Student: How can a helical minibinder grip a surface where charged and polar groups mingle with exposed hydrophobic side chains? That is the problem posed by this bacterial OmpA-like domain-containing protein.

Target: MTKLALAGGAEIDASGTGVESQLLGFITDANAQIDKTKWFDFDRLNFETGSAKLTADSKAQVDNMAAILKAYPAVKIKIGGYTDNTGKPENNLKLSDSRAKAVMEALVGLGIAADRLEAEGYGEQFAIADNATPEGRAKNRRISVSVRAK

Starting binder: MTLEFFERQQSRLTEQMLKFFRSALKSYGYGSRRSLYTMKRIYKHYMKEMAELTRDYLEDREKELNQ

Predicted structure:
């Protein structure tokens, strides 16, 4: 963990390689243009099994995300939810959508205006790793964020 | 938004869509019901993203012409 400085003098504790660092790097780079294909994965966000309920240990990264959004008020984001390919595709869509929306709702509860946020679940349709292995399935079960204005 | 940026973004979106089409076909097999379902979902997603990008580009062009 290291301290990351935000606009206006606030700081957050985050990994140098986690979603906070990657997002700040993109937001603060004046040369980085909006890219609909660019997504950053949350690395410390967990849900109770089979549900959209965030675990208590997810609070730190949700709080950090809210702090970043408060420090950079022009930023709008889209939150994506994803599953591995086990189970029925329709159930995977519903679960991932509920999880993405739970993260959005947590940010709204922390004071982020709802019109700055979008959330959508994609189920299994965007695999980034091999679903044939347990390690690949774990990588596919993720939440990600894309910057849509900055 | 410049024409070059717009073209690059549309190209990246197209490339990603095709990448995920291939991934779905590899995962579930050509002609399977699951691959078709997944590809339709992927197609819908990227068409929405491309349409939003195009709308934004045309709105910017309109503002520039109204200066």
């Amino acid at each position: 963990m290291t301290k990351l400085a935000l606009a206006g003098g606030a700081e957050i504790d985050a990994s140098g390689t986690g979603v906070e660092s990657q997002l700040l790097g993109f937001i603060t780079d004046a040369n980085a243009q909006i890219d609909k294909t660019k997504w950053f994965d949350f690395d410390r966000l967990n849900f109770e099994t089979g549900s959209a309920k965030l675990t208590a240990d997810s609070k730190a990264q949700v709080d950090n995300m809210a702090a970043i959004l408060k420090a950079y008020p022009a930023v709008k984001i889209k939150i994506g939810g994803y599953t591995d390919n086990t189970g029925k595709p329709e159930n995977n869509l519903k679960l991932s959508d509920s999880r993405a929306k739970a993260v959005m709702e947590a940010l709204v509860g922390l004071g982020i205006a709802a019109d700055r946020l979008e959330a959508e679940g994609y189920g299994e349709q965007f695999a980034i790793a091999d679903n044939a292995t347990p390690e690949g399935r774990a990588k596919n079960r993720r939440i990600s964020v894309s910057v849509r204005a900055k | 938004m410049t024409l070059e940026f717009f073209e690059r973004q549309q190209s990246r979106l197209t490339e990603q869509m095709l990448k995920f089409f291939r991934s779905a076909l590899k995962s579930y097999g050509y002609g399977s019901r699951r691959s078709l379902y997944t590809m339709k979902r992927i197609y819908k997603h990227y068409m929405k993203e491309m349409a939003e990008l195009t709308r934004d580009y045309l709105e910017d062009r309109e503002k520039e012409l109204n200066q």

Tutor: The structures and outcomes here are all computed, with none measured in an assay. Each variant alters the best design so far, so replaced residues are the binder's and their partners are the target's.

Student: In R12A+Y37F+E49D, the original Arg12 pairs with Asp35, Tyr37 rests on Pro89, and Glu49 forms salt bridges with Lys36, Lys78 and Arg148. Is tighter binding predicted?

Tutor: No, weaker. Those salt bridges vanish, and Phe37 only grazes Pro89. Lost charge pairing is a likely cause, though no replacement is isolated.

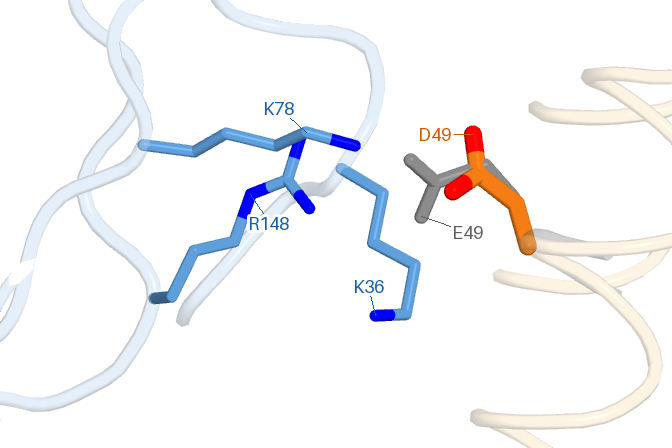
E49D beside target Lys36, Lys78 and Arg148, with the old side chain gray, the new orange and target residues blue. Here and below, any dashes link polar atoms that lie close in one sampled model; some don't hold up in repeat predictions, and the text doesn't count them.

Student: Leu13 lies against Lys36 and Thr37. How does L13F rank against the starting design?

Tutor: The starting design is predicted to bind far more strongly. The pose shifts, Phe13 finds no lasting contact, and binder Glu49 loses Lys36. The ring is probably too bulky here.

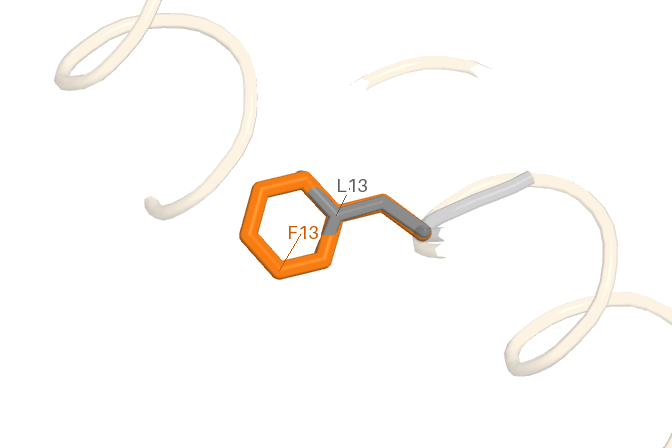
L13F, with the old binder laid onto the new pose and no target residue close enough to draw.

Student: His45 sits against Tyr122 and Phe126. Does H45F outperform the starting design?

Tutor: No, predicted performance is on par. Phe45 touches the same aromatic residues, suggesting that either ring serves.

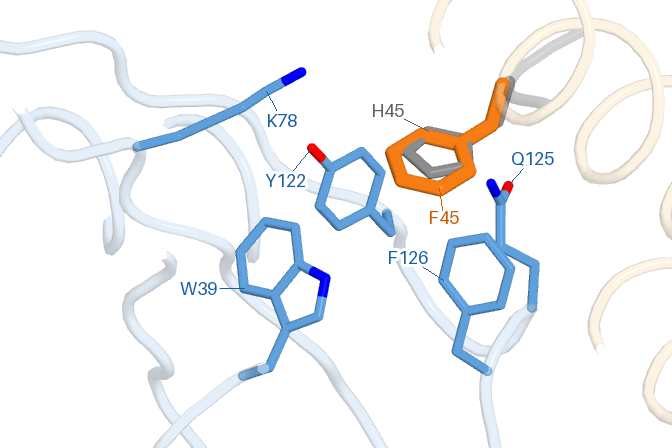
H45F with target Tyr122, Gln125 and Phe126.

Student: R12Q+F20Y+E49D changes the salt-bridging Arg12 and Glu49, plus Phe20, which touches Phe126. Is it likely to be stickier?

Tutor: No, it is modelled as less sticky. Tyr20 keeps Phe126, but Gln12 and Asp49 form no salt bridges, plausibly because glutamine lacks charge and aspartate has less reach.

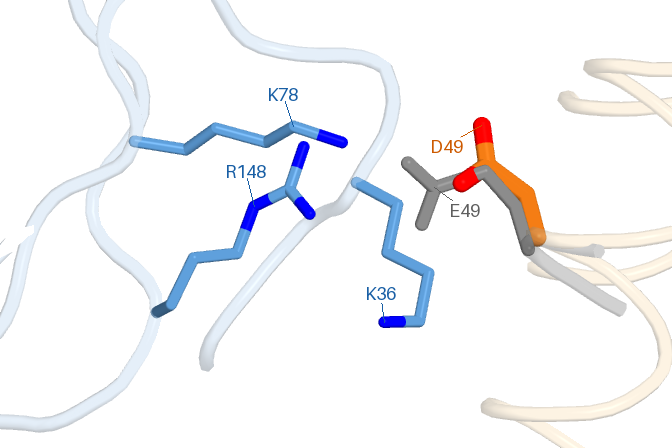
E49D with target Lys36, Lys78 and Arg148.

Student: F5M+Q16H+E49G replaces Glu49 again, along with Phe5 against Gln33 and Gln16 against Thr37. Should it bind more tightly?

Tutor: No, predicted binding is weaker. Met5 keeps Gln33 and His16 adds Phe126, but Gly49 cannot pair with the target's basic cluster. Glycine may also loosen the second helix.

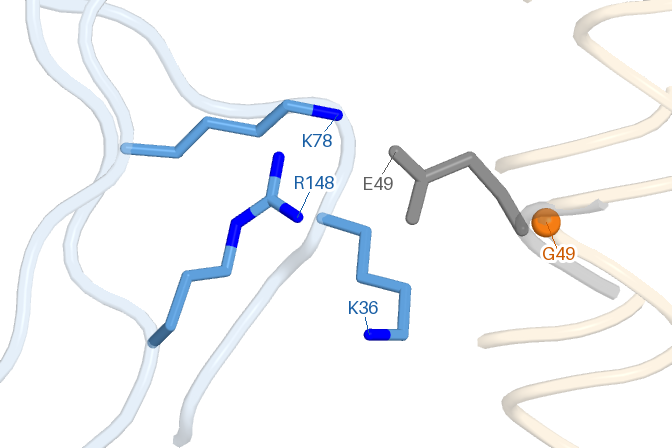
E49G with target Lys36, Lys78 and Arg148.

Student: Tyr28 touches Asn85 and hydrogen-bonds to Glu124, Ile42 meets Gln125 and Phe126, and Glu52 pairs with Lys36. Where does Y28F+I42V+E52M rank?

Tutor: Far below the starting design, with no reliable predicted placement. A hydroxyl, some hydrophobic bulk and a charge go together, so the cause stays unclear.

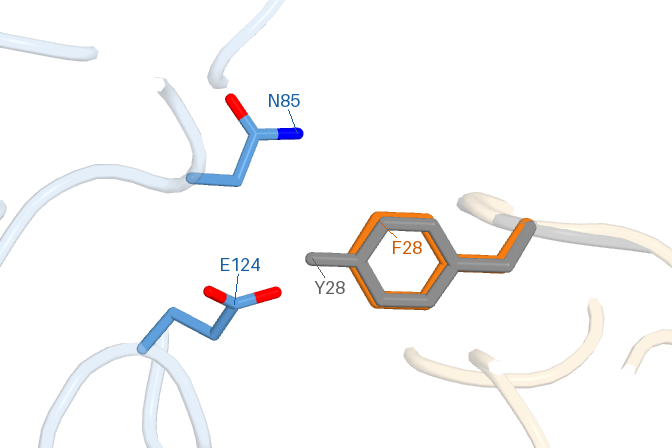
Y28F laid onto the earlier design's pose, with target Asn85 and Glu124.

Student: Phe5 leans on Gln33. Does F5H outperform the starting design?

Tutor: It does in the prediction, becoming the best design so far. His5 keeps Gln33 and hydrogen-bonds to the Ile34 backbone. A ring with polar nitrogens seems to suit this target loop.

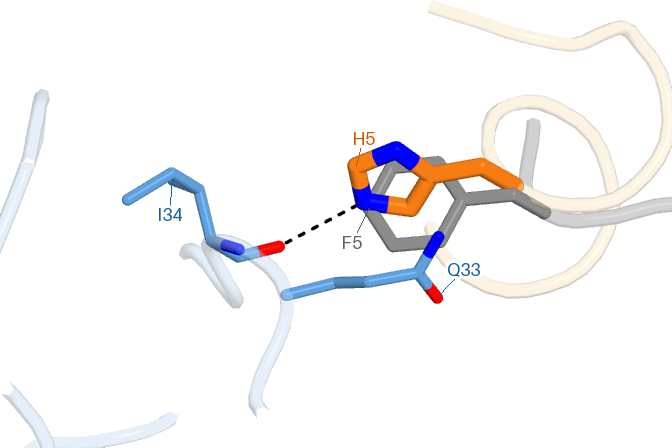
F5H with target Gln33 and Ile34.

Student: Gln9 hydrogen-bonds to Asp35 and the Lys36 backbone, Arg12 pairs with Asp35, and Ile42 touches Phe126. Is Q9R+R12L+I42P likely to be stickier?

Tutor: No, it is predicted to be far less sticky, and its placement is uncertain. Proline may disrupt the second helix, while the other replacements could undo the hold on Asp35.

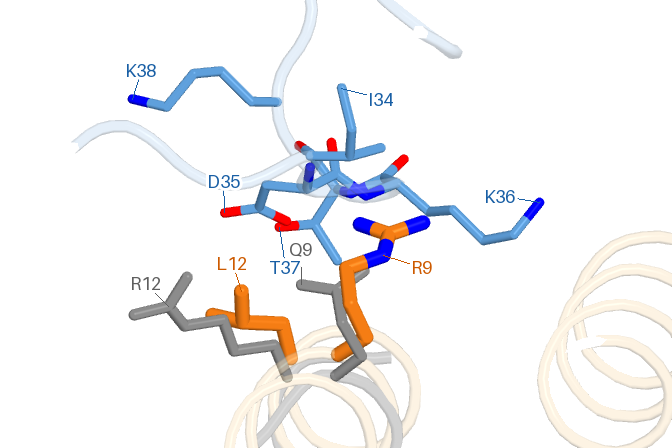
Q9R+R12L laid onto the earlier design's pose, with target Asp35, Lys36 and Thr37.

Student: Gln16 touches Thr37, while Phe20 and Tyr46 meet Phe126. Is Q16L+F20H+Y46I expected to bind more tightly?

Tutor: Yes, and these replacements join His5 in the best design so far. Leu16 spans Thr37 and Phe126, His20 and Ile46 keep Phe126, and binder His45 gains a hydrogen bond to Glu120. A better fit around Phe126 may explain it, but the credit cannot be divided.

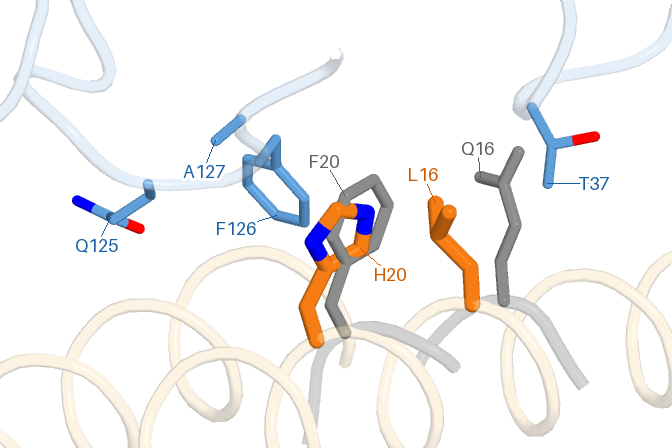
Q16L+F20H with target Thr37, Gln125, Phe126 and Ala127.

Student: Tyr28 now hydrogen-bonds to Asn85 and Glu124, Thr38 grazes Glu124 and Gln125, and Ile42 contacts Gln125 and Phe126. How does Y28K+T38N+I42Y rank?

Tutor: The best design so far is predicted to bind far more strongly. The variant has no trustworthy pose, so crowding by Tyr42 or loss of Tyr28's bonds remains conjecture.

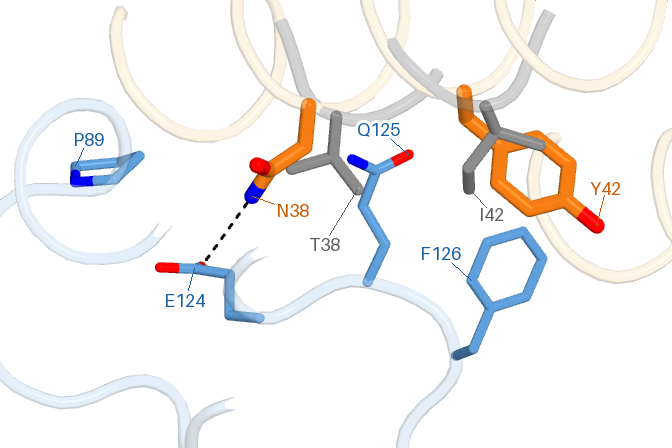
T38N+I42Y with target Pro89, Glu124, Gln125 and Phe126.

Student: Arg41 lies along Gln125. Does R41M outperform the best design so far?

Tutor: No, it is computed to be on par, so Arg41 stays. Met41 makes the same contact, suggesting that the charge is dispensable.

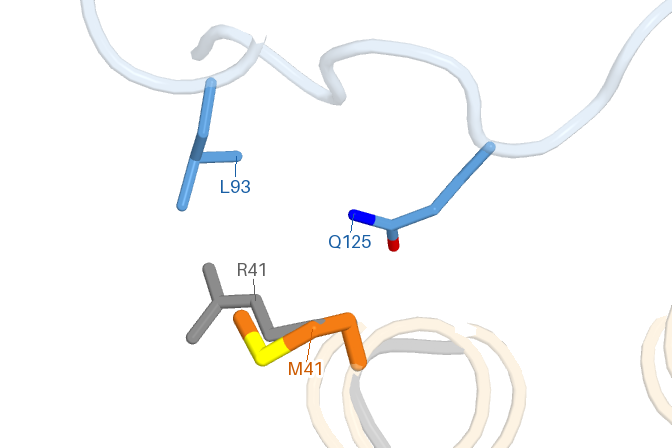
R41M with target Leu93 and Gln125.

Student: Arg8 hydrogen-bonds to Gln33, Ile42 meets Gln125 and Phe126, and Lys48 pairs with Glu120 near the target's Lys78. Is R8Q+I42L+K48Y likely to be stickier?

Tutor: No, predicted binding is unchanged. Leu42 preserves the contacts, while Gln8 and Tyr48 scarcely reach the target. Relieving repulsion from Lys78 might offset the lost bonds.

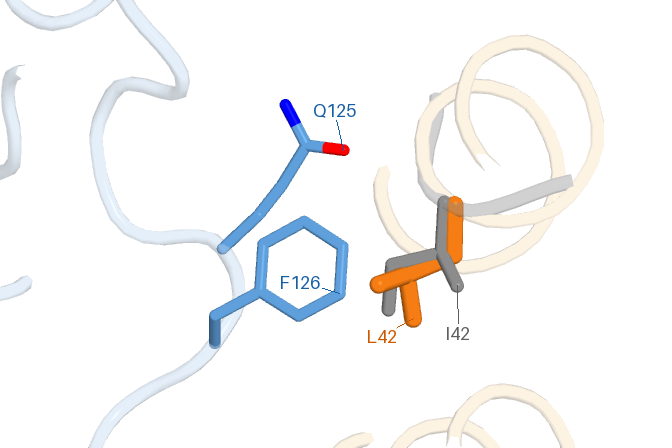
I42L with target Gln125 and Phe126.

Student: Leu13 still rests on Lys36 and Thr37. Should L13Q bind more tightly?

Tutor: No, modelled binding is weaker. Gln13 keeps only Thr37, and the second helix loses its bonds to Glu120. Taken with L13F, this suggests a need for a medium-sized nonpolar side chain.

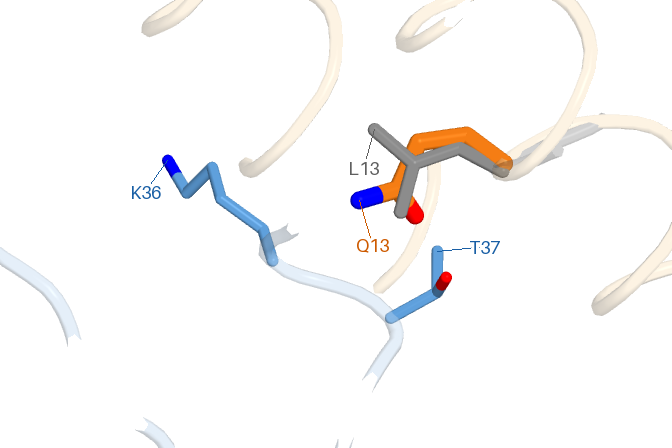
L13Q with target Lys36 and Thr37.

Student: His20 touches Phe126. Which is predicted to bind more strongly, H20Q or the best design so far?

Tutor: Neither; they look equivalent. Gln20 keeps Phe126 and hydrogen-bonds to its backbone, perhaps merely replacing a bond to water.

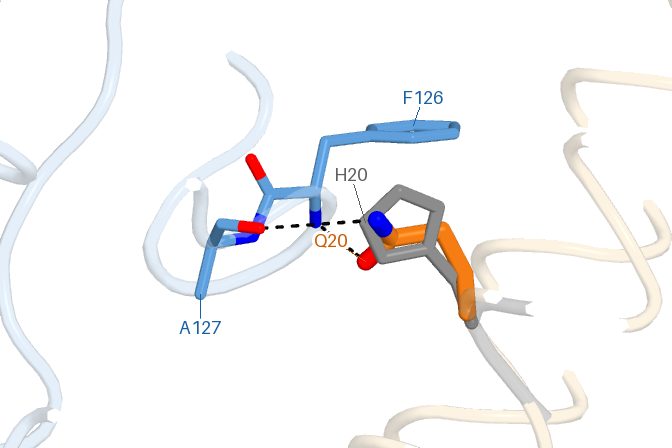
H20Q with target Phe126 and Ala127.

Student: Tyr28 bonds to Asn85 and Glu124, Lys48 to Glu120, and Glu49 to the basic cluster. Does Y28F+K48H+E49D come out ahead?

Tutor: No, it is predicted to underperform. Phe28 simply rests on Asn85, His48 has no stable partner, and Asp49 touches Lys36 without salt bridges. The combined polar losses probably matter.

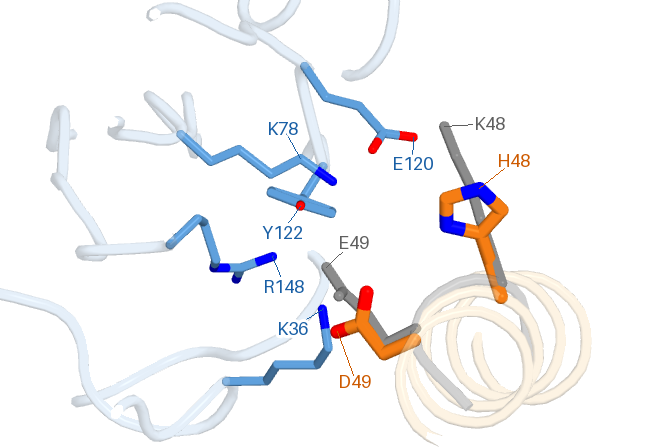
K48H+E49D with target Lys36, Lys78, Glu120 and Arg148.

Student: Ile46 sits against Phe126. Is I46K likely to be stickier?

Tutor: No, it is modelled as far less sticky. Lys46 still touches Phe126, but the first helix loses contacts along Asp35, Lys36 and Thr37. A charge in this hydrophobic patch may unsettle the binder's seating.

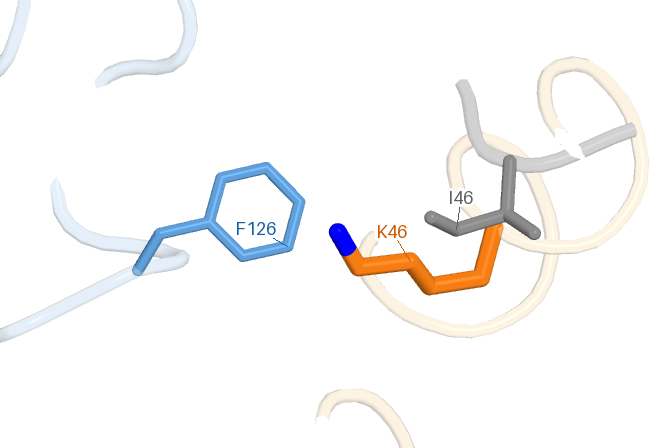
I46K with target Phe126.

Student: Leu16 touches Thr37 and Phe126, Arg41 touches Gln125, and Glu49 bridges the basic cluster. Should L16R+R41K+E49D bind more tightly?

Tutor: No, predicted binding is essentially unchanged. Arg16 retains its neighbours, Lys41 adds Leu93, and Asp49 this time keeps a salt bridge to Arg148. That may soften the cost of shortening it, or the other replacements may compensate.

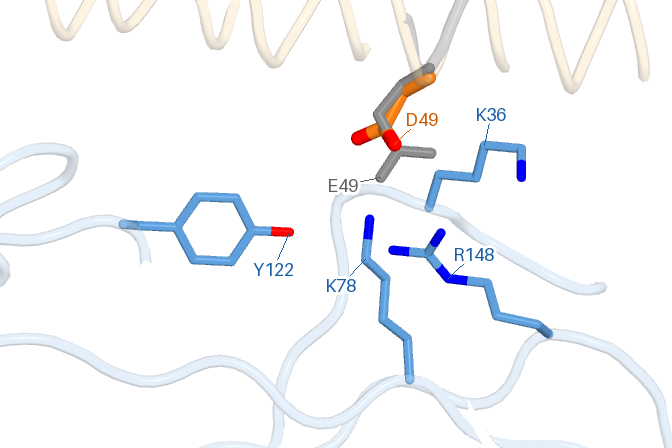
E49D with target Lys36, Lys78, Tyr122 and Arg148.

Student: Thr38 skims Glu124 and Gln125, Arg41 touches Gln125, and His45 hydrogen-bonds to Glu120 while resting on Tyr122 and Phe126. Does T38H+R41M+H45F outperform the best design so far?

Tutor: Yes, it is predicted to, and is carried forward. His38 lies against Glu124 and Gln125 and hydrogen-bonds to them, Met41 adds Leu93, and Phe45 spreads across Leu93, Glu120, Tyr122, Gln125 and Phe126. R41M and H45F were each neutral alone, the latter in the starting design, so the gain may come from His38 or from the combination.

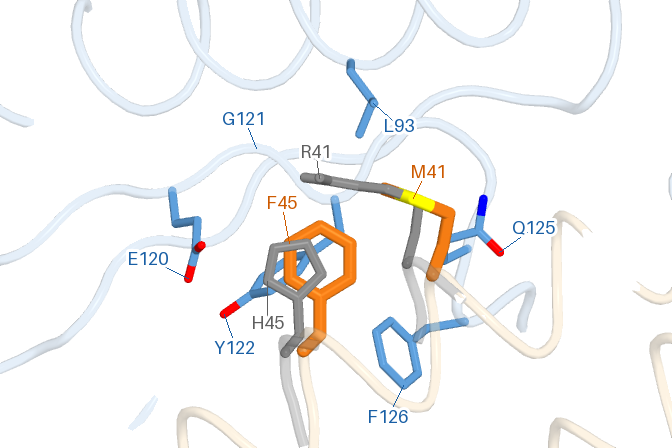
R41M+H45F with target Leu93, Glu120, Tyr122, Gln125 and Phe126.

Student: Which design is best overall?

Tutor: The one carrying F5H+Q16L+F20H+T38H+R41M+H45F+Y46I. It has a confidently modelled interface and is predicted to bind far better than the start.

Final binder: MTLEHFERQQSRLTELMLKHFRSALKSYGYGSRRSLYHMKMIYKFIMKEMAELTRDYLEDREKELNQ

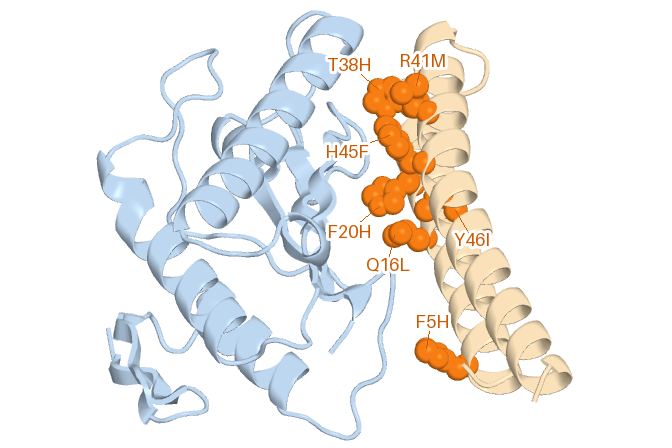
The final complex, with the target pale blue, the binder pale orange and side chains that differ from the start as orange spheres.

Student: What does this target want from a binder?

Tutor: Along the target loop from Gln33 to Thr37, the predictions favor polar partners, the binder's His5, Gln9 and Arg12, beside a nonpolar Leu13. Around the target's Phe126 and Leu93, they favor hydrophobic side chains at binder positions 16, 42, 45 and 46, while positions 16, 20, 41 and 45 show some tolerance for polar ones. The binder's Tyr28, Arg34 and His38 supply polar bonds around the target's Asn85, Glu124 and Gln125, and its Glu49 has the charge and reach for Lys36, Lys78 and Arg148.

The clearest things to avoid are an aromatic or polar residue at binder position 13 and lysine at 46. Less certainly, since these changes came with others, the predictions also favor keeping Arg12, Tyr28 and Glu49, and keeping proline or tyrosine out of position 42.